# Fitting an antibody Fv to a Bacteroidota response regulator

The surface covered by this antibody Fv brings together both ends of a small protein: an N-terminal loop, the helix that follows it, and the C-terminal helix and tail, with hydrophobic side chains lying among charged ones. The target is a response regulator transcription factor from Bacteroidota, possibly just one domain of it. All structures and binding outcomes described here were computed, not measured.

Target: MSPEVLFSNREMEVLSLIAKGYRTYEMAEKLFISGKTIETHRKNLIHKSQVKNTAELIAFAHERGLL

Starting Fv: VH: QVQLQESGPGLVKPSETLSLTCTVSGGSIDFIGYRLGWIRQPPGKGLEWIGSISSSGSTSYNPSLKSRVTISVDTSKNQFSLKMNSMTAADTAVYYCARGQQSVSLSSPRPSSLIFAYWGQGTLVTVSS VL: QSALTQPPSVSGAPGQRVAISCTGSSANIGAGNSVHWYQQLPRTAPKLLIYGKNNRPSGVPDRFSGSQSGTSASLVITGLQPEDEADYFCQSWDSGEDVEVFGTGTKVTVL

The predicted pose of the binder on its target:
């Protein structure tokens, strides 16, 4: 059986904004959280997806039909 | 916090069209990875998935119902809706809207199944002659 | 094929263990598609109970557990409590028909 990954609600919100091209400070403003918290969610997305960076995260999300 | 509420008529005449709206509060429906679904339950019976829609408008329908079902989304109103044509007595059921999250496999490129963590309270739709 | 098969009812005394089977096919559970479970209390909407085989959402007691193997899945309730009396539904994706399928439902009665 293949391992399954479930992103949290906040992680999905951050993923959506990254895909729309927002920068960290813009995402922080839209979600009413700190830029440090945005970067924590980004790191969690990358780690959970077992990819190396944000570009690979977006490609992973597209391949899985999230985007 | 996230809440879903169905609205629409509780009584539909045979052969007419059912139209239901689901309003989402406490969170935006404009997220990737969530699909907005309609599920029905005939009285005393099980659950039947009608279909789902993404915030971008991509639809999936139960093949047994596809010819008469349309699901649409309006992200500006935080709503999605169901139209079902040619209603019959067999369509009498409680209709639920729900928000489903896609699970993601590390080894497969396709999402598996939707996880419906949020449900509306349901609305009974009776089809009477 | 449009529904997963569950026993219509199971029963147990408080403190006992009950198991609810969910039988599918090679196109759904047997394709490796995860099984989710829902609890439906009388006159209420279904509530997510188990997802992704054996994950519990916040607030679901650890006496609820799930498993799946082959074309079947099981929900186990240990330490059965009176408030566990409800209907239980499994769910999986059917890759053959491209449909979300639910189980036929099981009523749990606490004696």

Numbering is sequential along each chain. Binder residues are marked VH or VL, and unmarked residues belong to the target. Each variant was made from the working design, the best so far, and ranked against it.

## 1. VH I32R/Q102H/S103L/L106M

VH I32 packed against M12, L15, S16, L66 and L67, while VH Q102 only grazed the target and VH S103 lay against E4. VH L106 sat among P3, V5, S49, Q50 and F60, with backbone hydrogen bonds to P3 and R64.

This variant ranked higher and became the working design. VH M106 kept the leucine's contacts, VH L103 added L6, and VH V104 reached F7. VH R32 retained only L67, VH H102 had no stable partner, and VH D30 lost its salt bridge to K20. Extra hydrophobic packing on the N-terminal loop may have helped, but no single mutation could be credited.

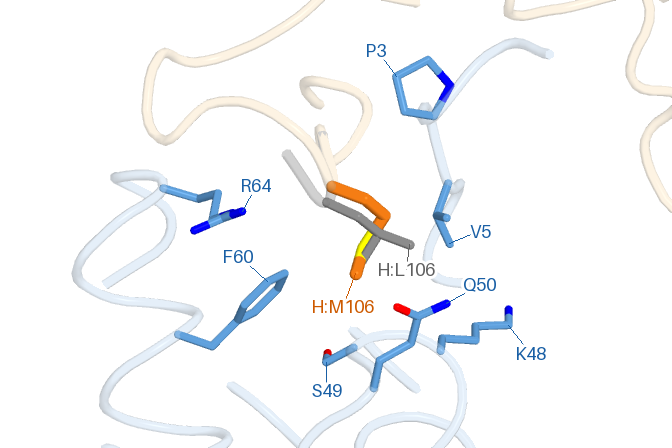
VH L106M (old side chain gray, new orange) is shown with target residues in blue, including P3, V5, S49, Q50 and F60. In every panel, a dashed line is a polar contact in that particular model; the text goes by what most predictions agree on, which may be fewer bonds.

## 2. VH Y34I/S105Y/P111Q/S112N

VH Y34 rested on M12, the backbone of VH S105 hydrogen-bonded to R64, and VH S112 bonded to E4. VH P111 had no steady contact.

The combination ranked lower. No reliable pose emerged, so there were no new contacts to interpret and the cause remained unclear.

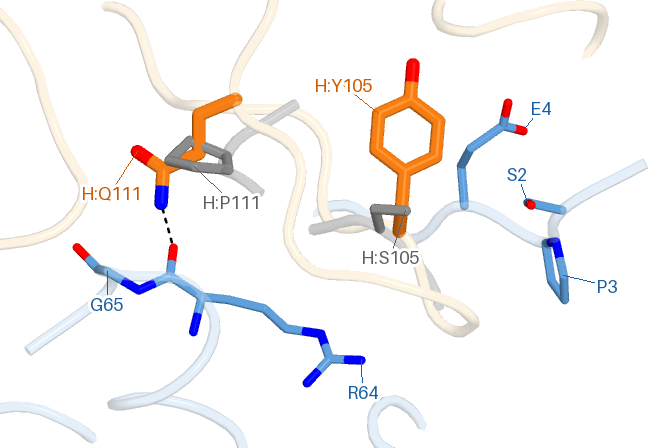
VH S105Y and P111Q appear with target S2, P3, E4, R64 and G65.

## 3. VH S113G

VH S113 hydrogen-bonded to E4. With glycine in its place, the design ranked lower.

That bond disappeared, along with the one from VH S112 to E4 and the packing of VH I115 on L6. Glycine lacks a hydroxyl and frees the backbone, which may have loosened this stretch of CDR-H3.

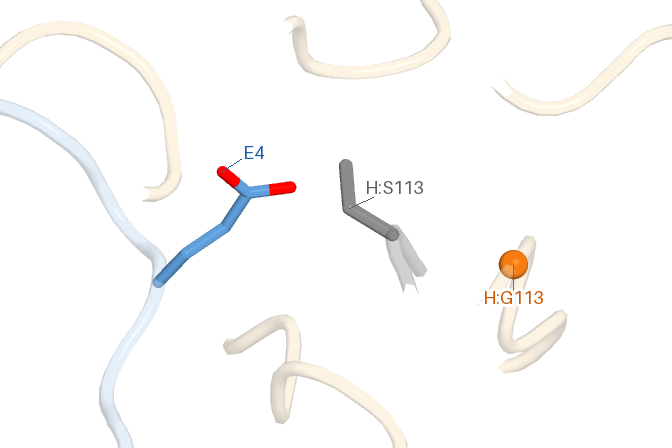
VH S113G is shown beside target E4.

## 4. VH S105Q/M106W/Y118H and VL S34A

VH S105 bonded to R64 through its backbone, VH M106 occupied the pocket between P3 and F60, VH Y118 packed on N9, and VL S34 hydrogen-bonded to E4.

Together these mutations ranked lower. The pose shifted, and VH W106 reached V51 and bonded to S49 and Q50 but left P3 and V5. VH Q105 kept the bond to R64, VH H118 barely reached N9, and VL A34 lost E4. Tryptophan may have been too bulky, though its effect was not isolated.

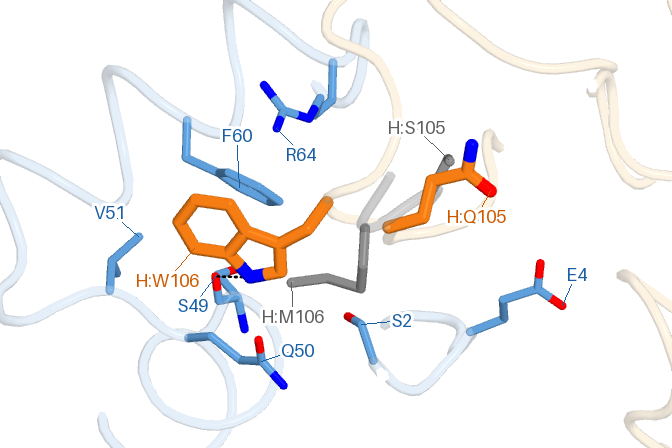
VH M106W and S105Q are drawn with target residues including S49, Q50, V51, F60 and R64.

## 5. VH M106F

Here only the pocket methionine changed, a residue that packed on P3, V5, S49, Q50 and F60. Phenylalanine ranked lower.

It kept that packing and the backbone bond to P3, but lost the backbone bond to R64. A rigid ring probably fitted less easily than an aliphatic chain, since both leucine and methionine had allowed both bonds.

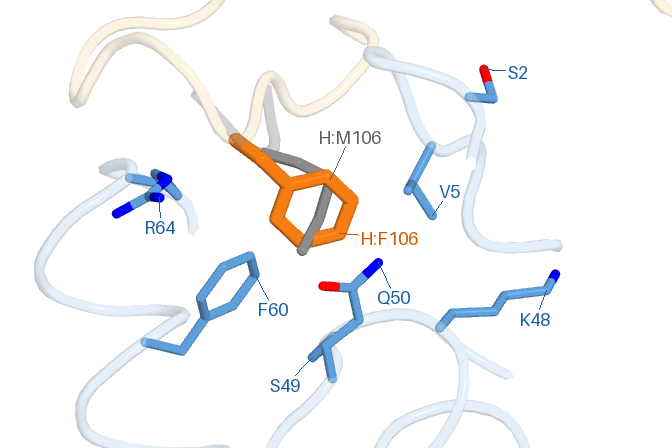
VH M106F is shown among target V5, K48, S49, Q50, F60 and R64.

## 6. VL W93R

VL W93, in CDR-L3, made no steady contact with the target. The arginine variant ranked higher and took over as the working design.

VL R93 also stayed clear of the target, although VH S107 regained a hydrogen bond to S2 that the starting design had made. Any benefit was presumably indirect, and the contacts did little to explain it.

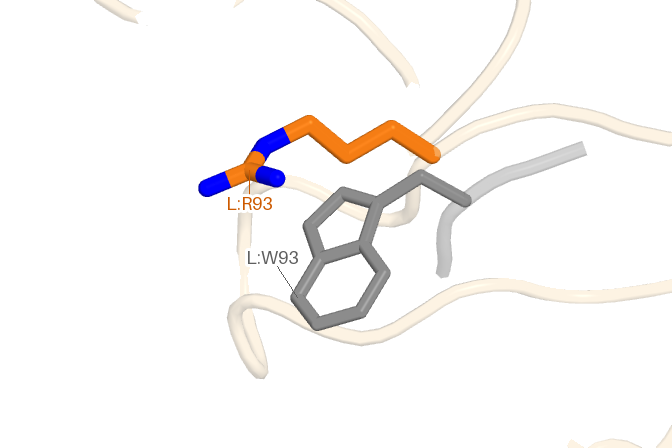
VL W93R is shown with no target residue close enough to draw.

## 7. VH Y118T

VH Y118, at the end of CDR-H3, packed against N9. Substituting threonine gave a design that ranked lower.

VH T118 had no stable target contact. Elsewhere, VH F31 traded M12 and L67 for E13 and L17, and VH V104 lost its packing on V5, suggesting that the effect spread through the interface.

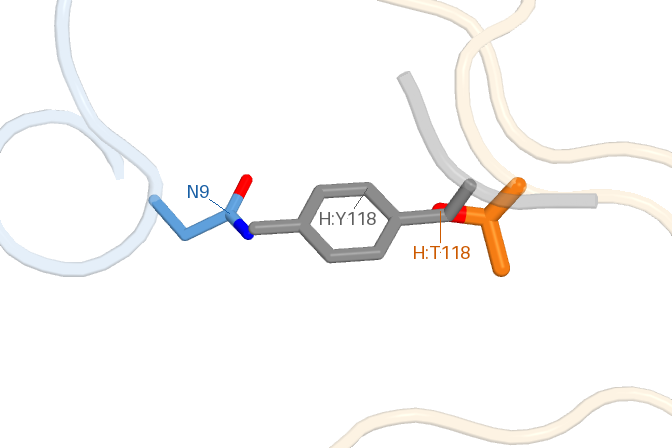
VH Y118T appears next to target N9.

## 8. VH Y118S

The same tyrosine, still resting on N9, was changed to serine. This variant ranked about level with the working design, which was retained.

Serine also lost N9, so that loss alone could not explain the threonine result. This time VH V104 kept V5 and VH D30 recovered its salt bridge to K20, which may have compensated.

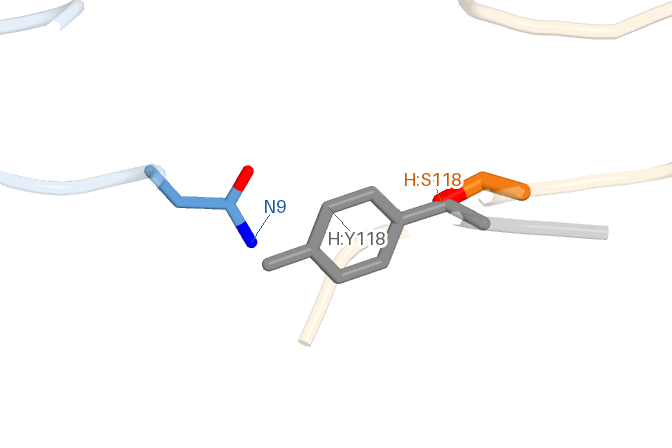
VH Y118S is drawn with target N9.

## 9. VH S108W

VH S108 made only glancing contact with R64. Tryptophan there ranked lower.

The new ring packed on R64, as aromatics often do on arginine, but VH F31 lost M12 and L67, and VH Q101 lost M12. The added contact may have come at the expense of the fit around M12.

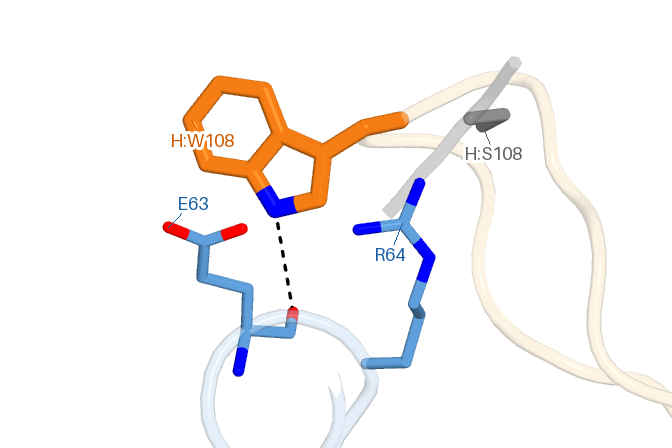
VH S108W is shown near target E63 and R64.

## 10. VH F31M/L103N/S107D/Y118Q

VH F31 packed on M12, L15, S16 and L67, and VH L103 on E4 and L6. VH S107 bonded to S2, and VH Y118 touched N9.

This set ranked far lower. VH M31 contacted M12 and E13, VH N103 bonded to E4 but left L6, and VH D107 and VH Q118 lost their predecessors' partners. Several losses may have added up, with no one mutation clearly responsible.

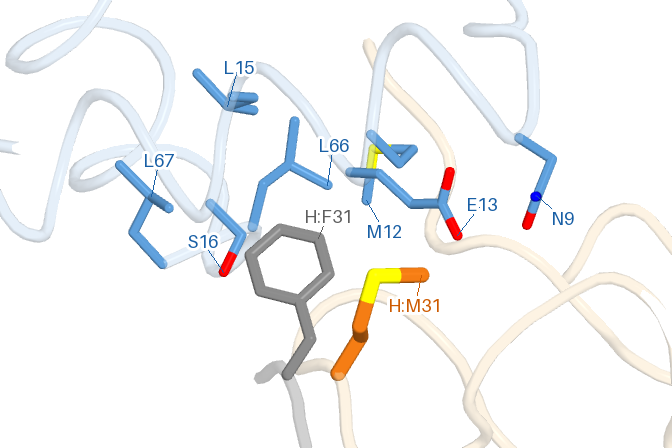
VH F31M appears with target residues including M12, E13, L15, S16 and L67.

## 11. VH F31V

The phenylalanine lying across M12, L15, S16 and L67 was replaced on its own. Valine ranked far higher, and this variant became the working design.

VH V31 packed on M12, E13 and S16. Beside it, VH D30 formed a salt bridge and a backbone hydrogen bond with K20, and the backbone of VH R32 bonded to S16, although VH L103 lost L6. The compact, branched side chain probably let CDR-H1 settle against the helix. The K20 bonds alone were an unlikely explanation, having also appeared in variants 4 and 8.

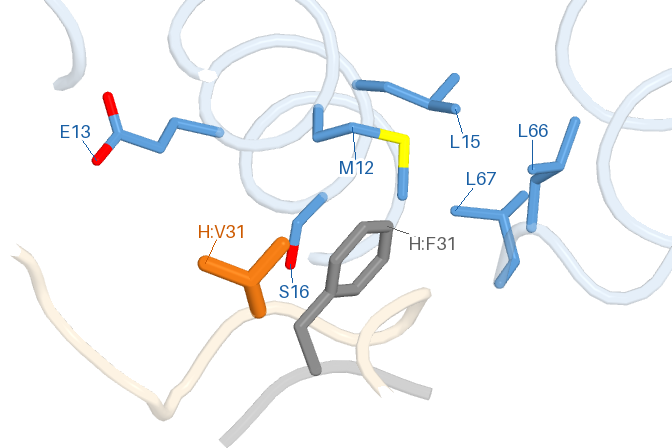
VH F31V is shown with target M12, E13, L15, S16, L66 and L67.

## 12. VH Y34Q

VH Y34 packed against M12. With glutamine at this position, the design ranked far lower.

VH Q34 still touched M12 and added a hydrogen bond to N9, but VH V31 lost S16, VH R32 lost A19, and VH H102 lost G65. The aromatic ring may have braced the neighboring loops in a way that a flexible amide could not.

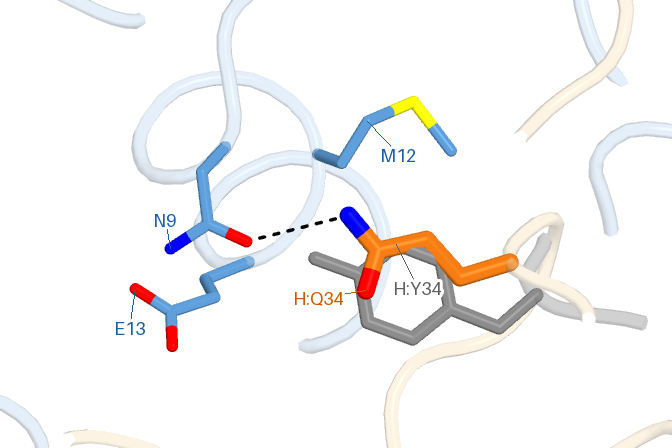
VH Y34Q is drawn beside target N9, M12 and E13.

## 13. VH L103E

VH L103 now packed only on E4. Glutamate left the ranking essentially unchanged, and the working design kept its leucine.

VH E103 lost E4, as might be expected of like charges, and merely brushed V5 and L66. Hydrogen bonds from VH G33 to L66 and VL S34 to E4 vanished, while VH R35 gained one to the backbone of L67. The interface seemed able to absorb the change.

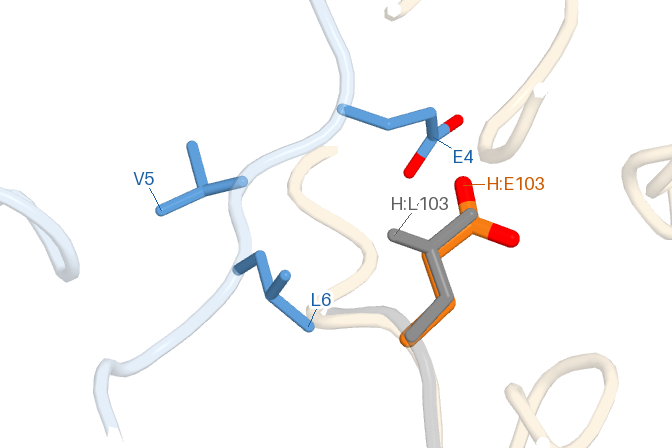
VH L103E appears with target E4, V5 and L6.

## 14. VH V31G/R32S/R110K and VL S34T

VH V31 packed on M12, E13 and S16, while VH R32 lay against A19, K20 and L67 and bonded to S16 through its backbone. VH R110 skimmed E63 and R64, and VL S34 bonded to E4.

The resulting variant ranked far lower and could not be placed on the target with confidence. Trimming adjacent CDR-H1 side chains plausibly removed the packing on the helix, but the other mutations may have contributed.

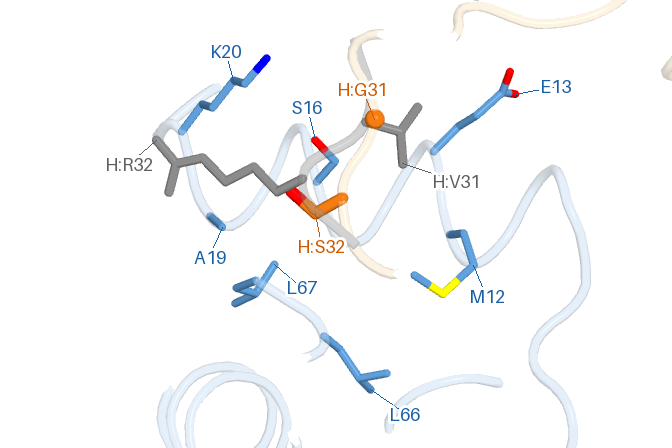
VH R32S and V31G are shown with target residues including M12, E13, S16, A19, K20 and L67.

## 15. VH Y118P

In the working design, VH Y118 now hydrogen-bonded to N9. Proline ranked lower.

It made no lasting target contact, and although VH Y34 picked up a bond to N9, VH V104 lost L66. As with threonine, but not serine, VH V104 had given up some packing, hinting that this position influenced how CDR-H3 sat.

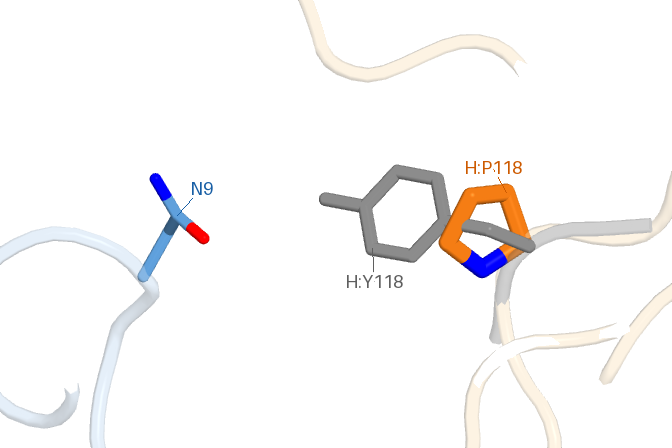
VH Y118P is shown next to target N9.

## The final design and what the target wants

The best design was variant 11, carrying VH F31V/I32R/Q102H/S103L/L106M and VL W93R. It ranked far higher than the start, with a confidently predicted interface.

Final Fv: VH: QVQLQESGPGLVKPSETLSLTCTVSGGSIDVRGYRLGWIRQPPGKGLEWIGSISSSGSTSYNPSLKSRVTISVDTSKNQFSLKMNSMTAADTAVYYCARGQHLVSMSSPRPSSLIFAYWGQGTLVTVSS VL: QSALTQPPSVSGAPGQRVAISCTGSSANIGAGNSVHWYQQLPRTAPKLLIYGKNNRPSGVPDRFSGSQSGTSASLVITGLQPEDEADYFCQSRDSGEDVEVFGTGTKVTVL

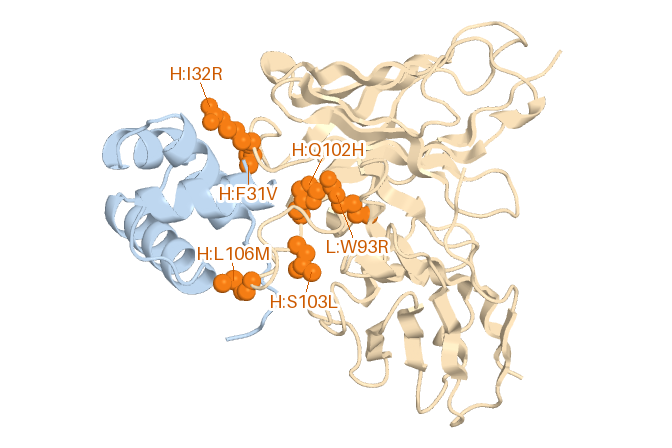
The final complex is shown with the target in pale blue, the binder in pale orange and the side chains that differ from the start as orange spheres.

Along the helix from M12 to K20, the predictions favored a compact valine at VH 31 and an aromatic tyrosine at VH 34. Alongside them, VH D30 paired with K20 and VH R32 covered A19 and L67, though neither was tested alone.

Between the target's two ends, they favored aliphatic side chains: VH V104 against V5, F7, F60 and L66, and methionine or leucine at VH 106, with both backbones bonded to the N-terminal loop. Polar partners suited the edges, with serines such as VH S113 and VL S34 near E4 and VH Y118 at N9. VH 103 tolerated glutamate, VH 118 tolerated serine, and arginine was preferred to tryptophan at VL 93, away from the target.

The predictions argued against large rings at VH 31, 106 and 108, glutamine at VH 34, glycine at VH 113, and threonine or proline at VH 118. A new contact tended not to pay when the surrounding loops lost their own.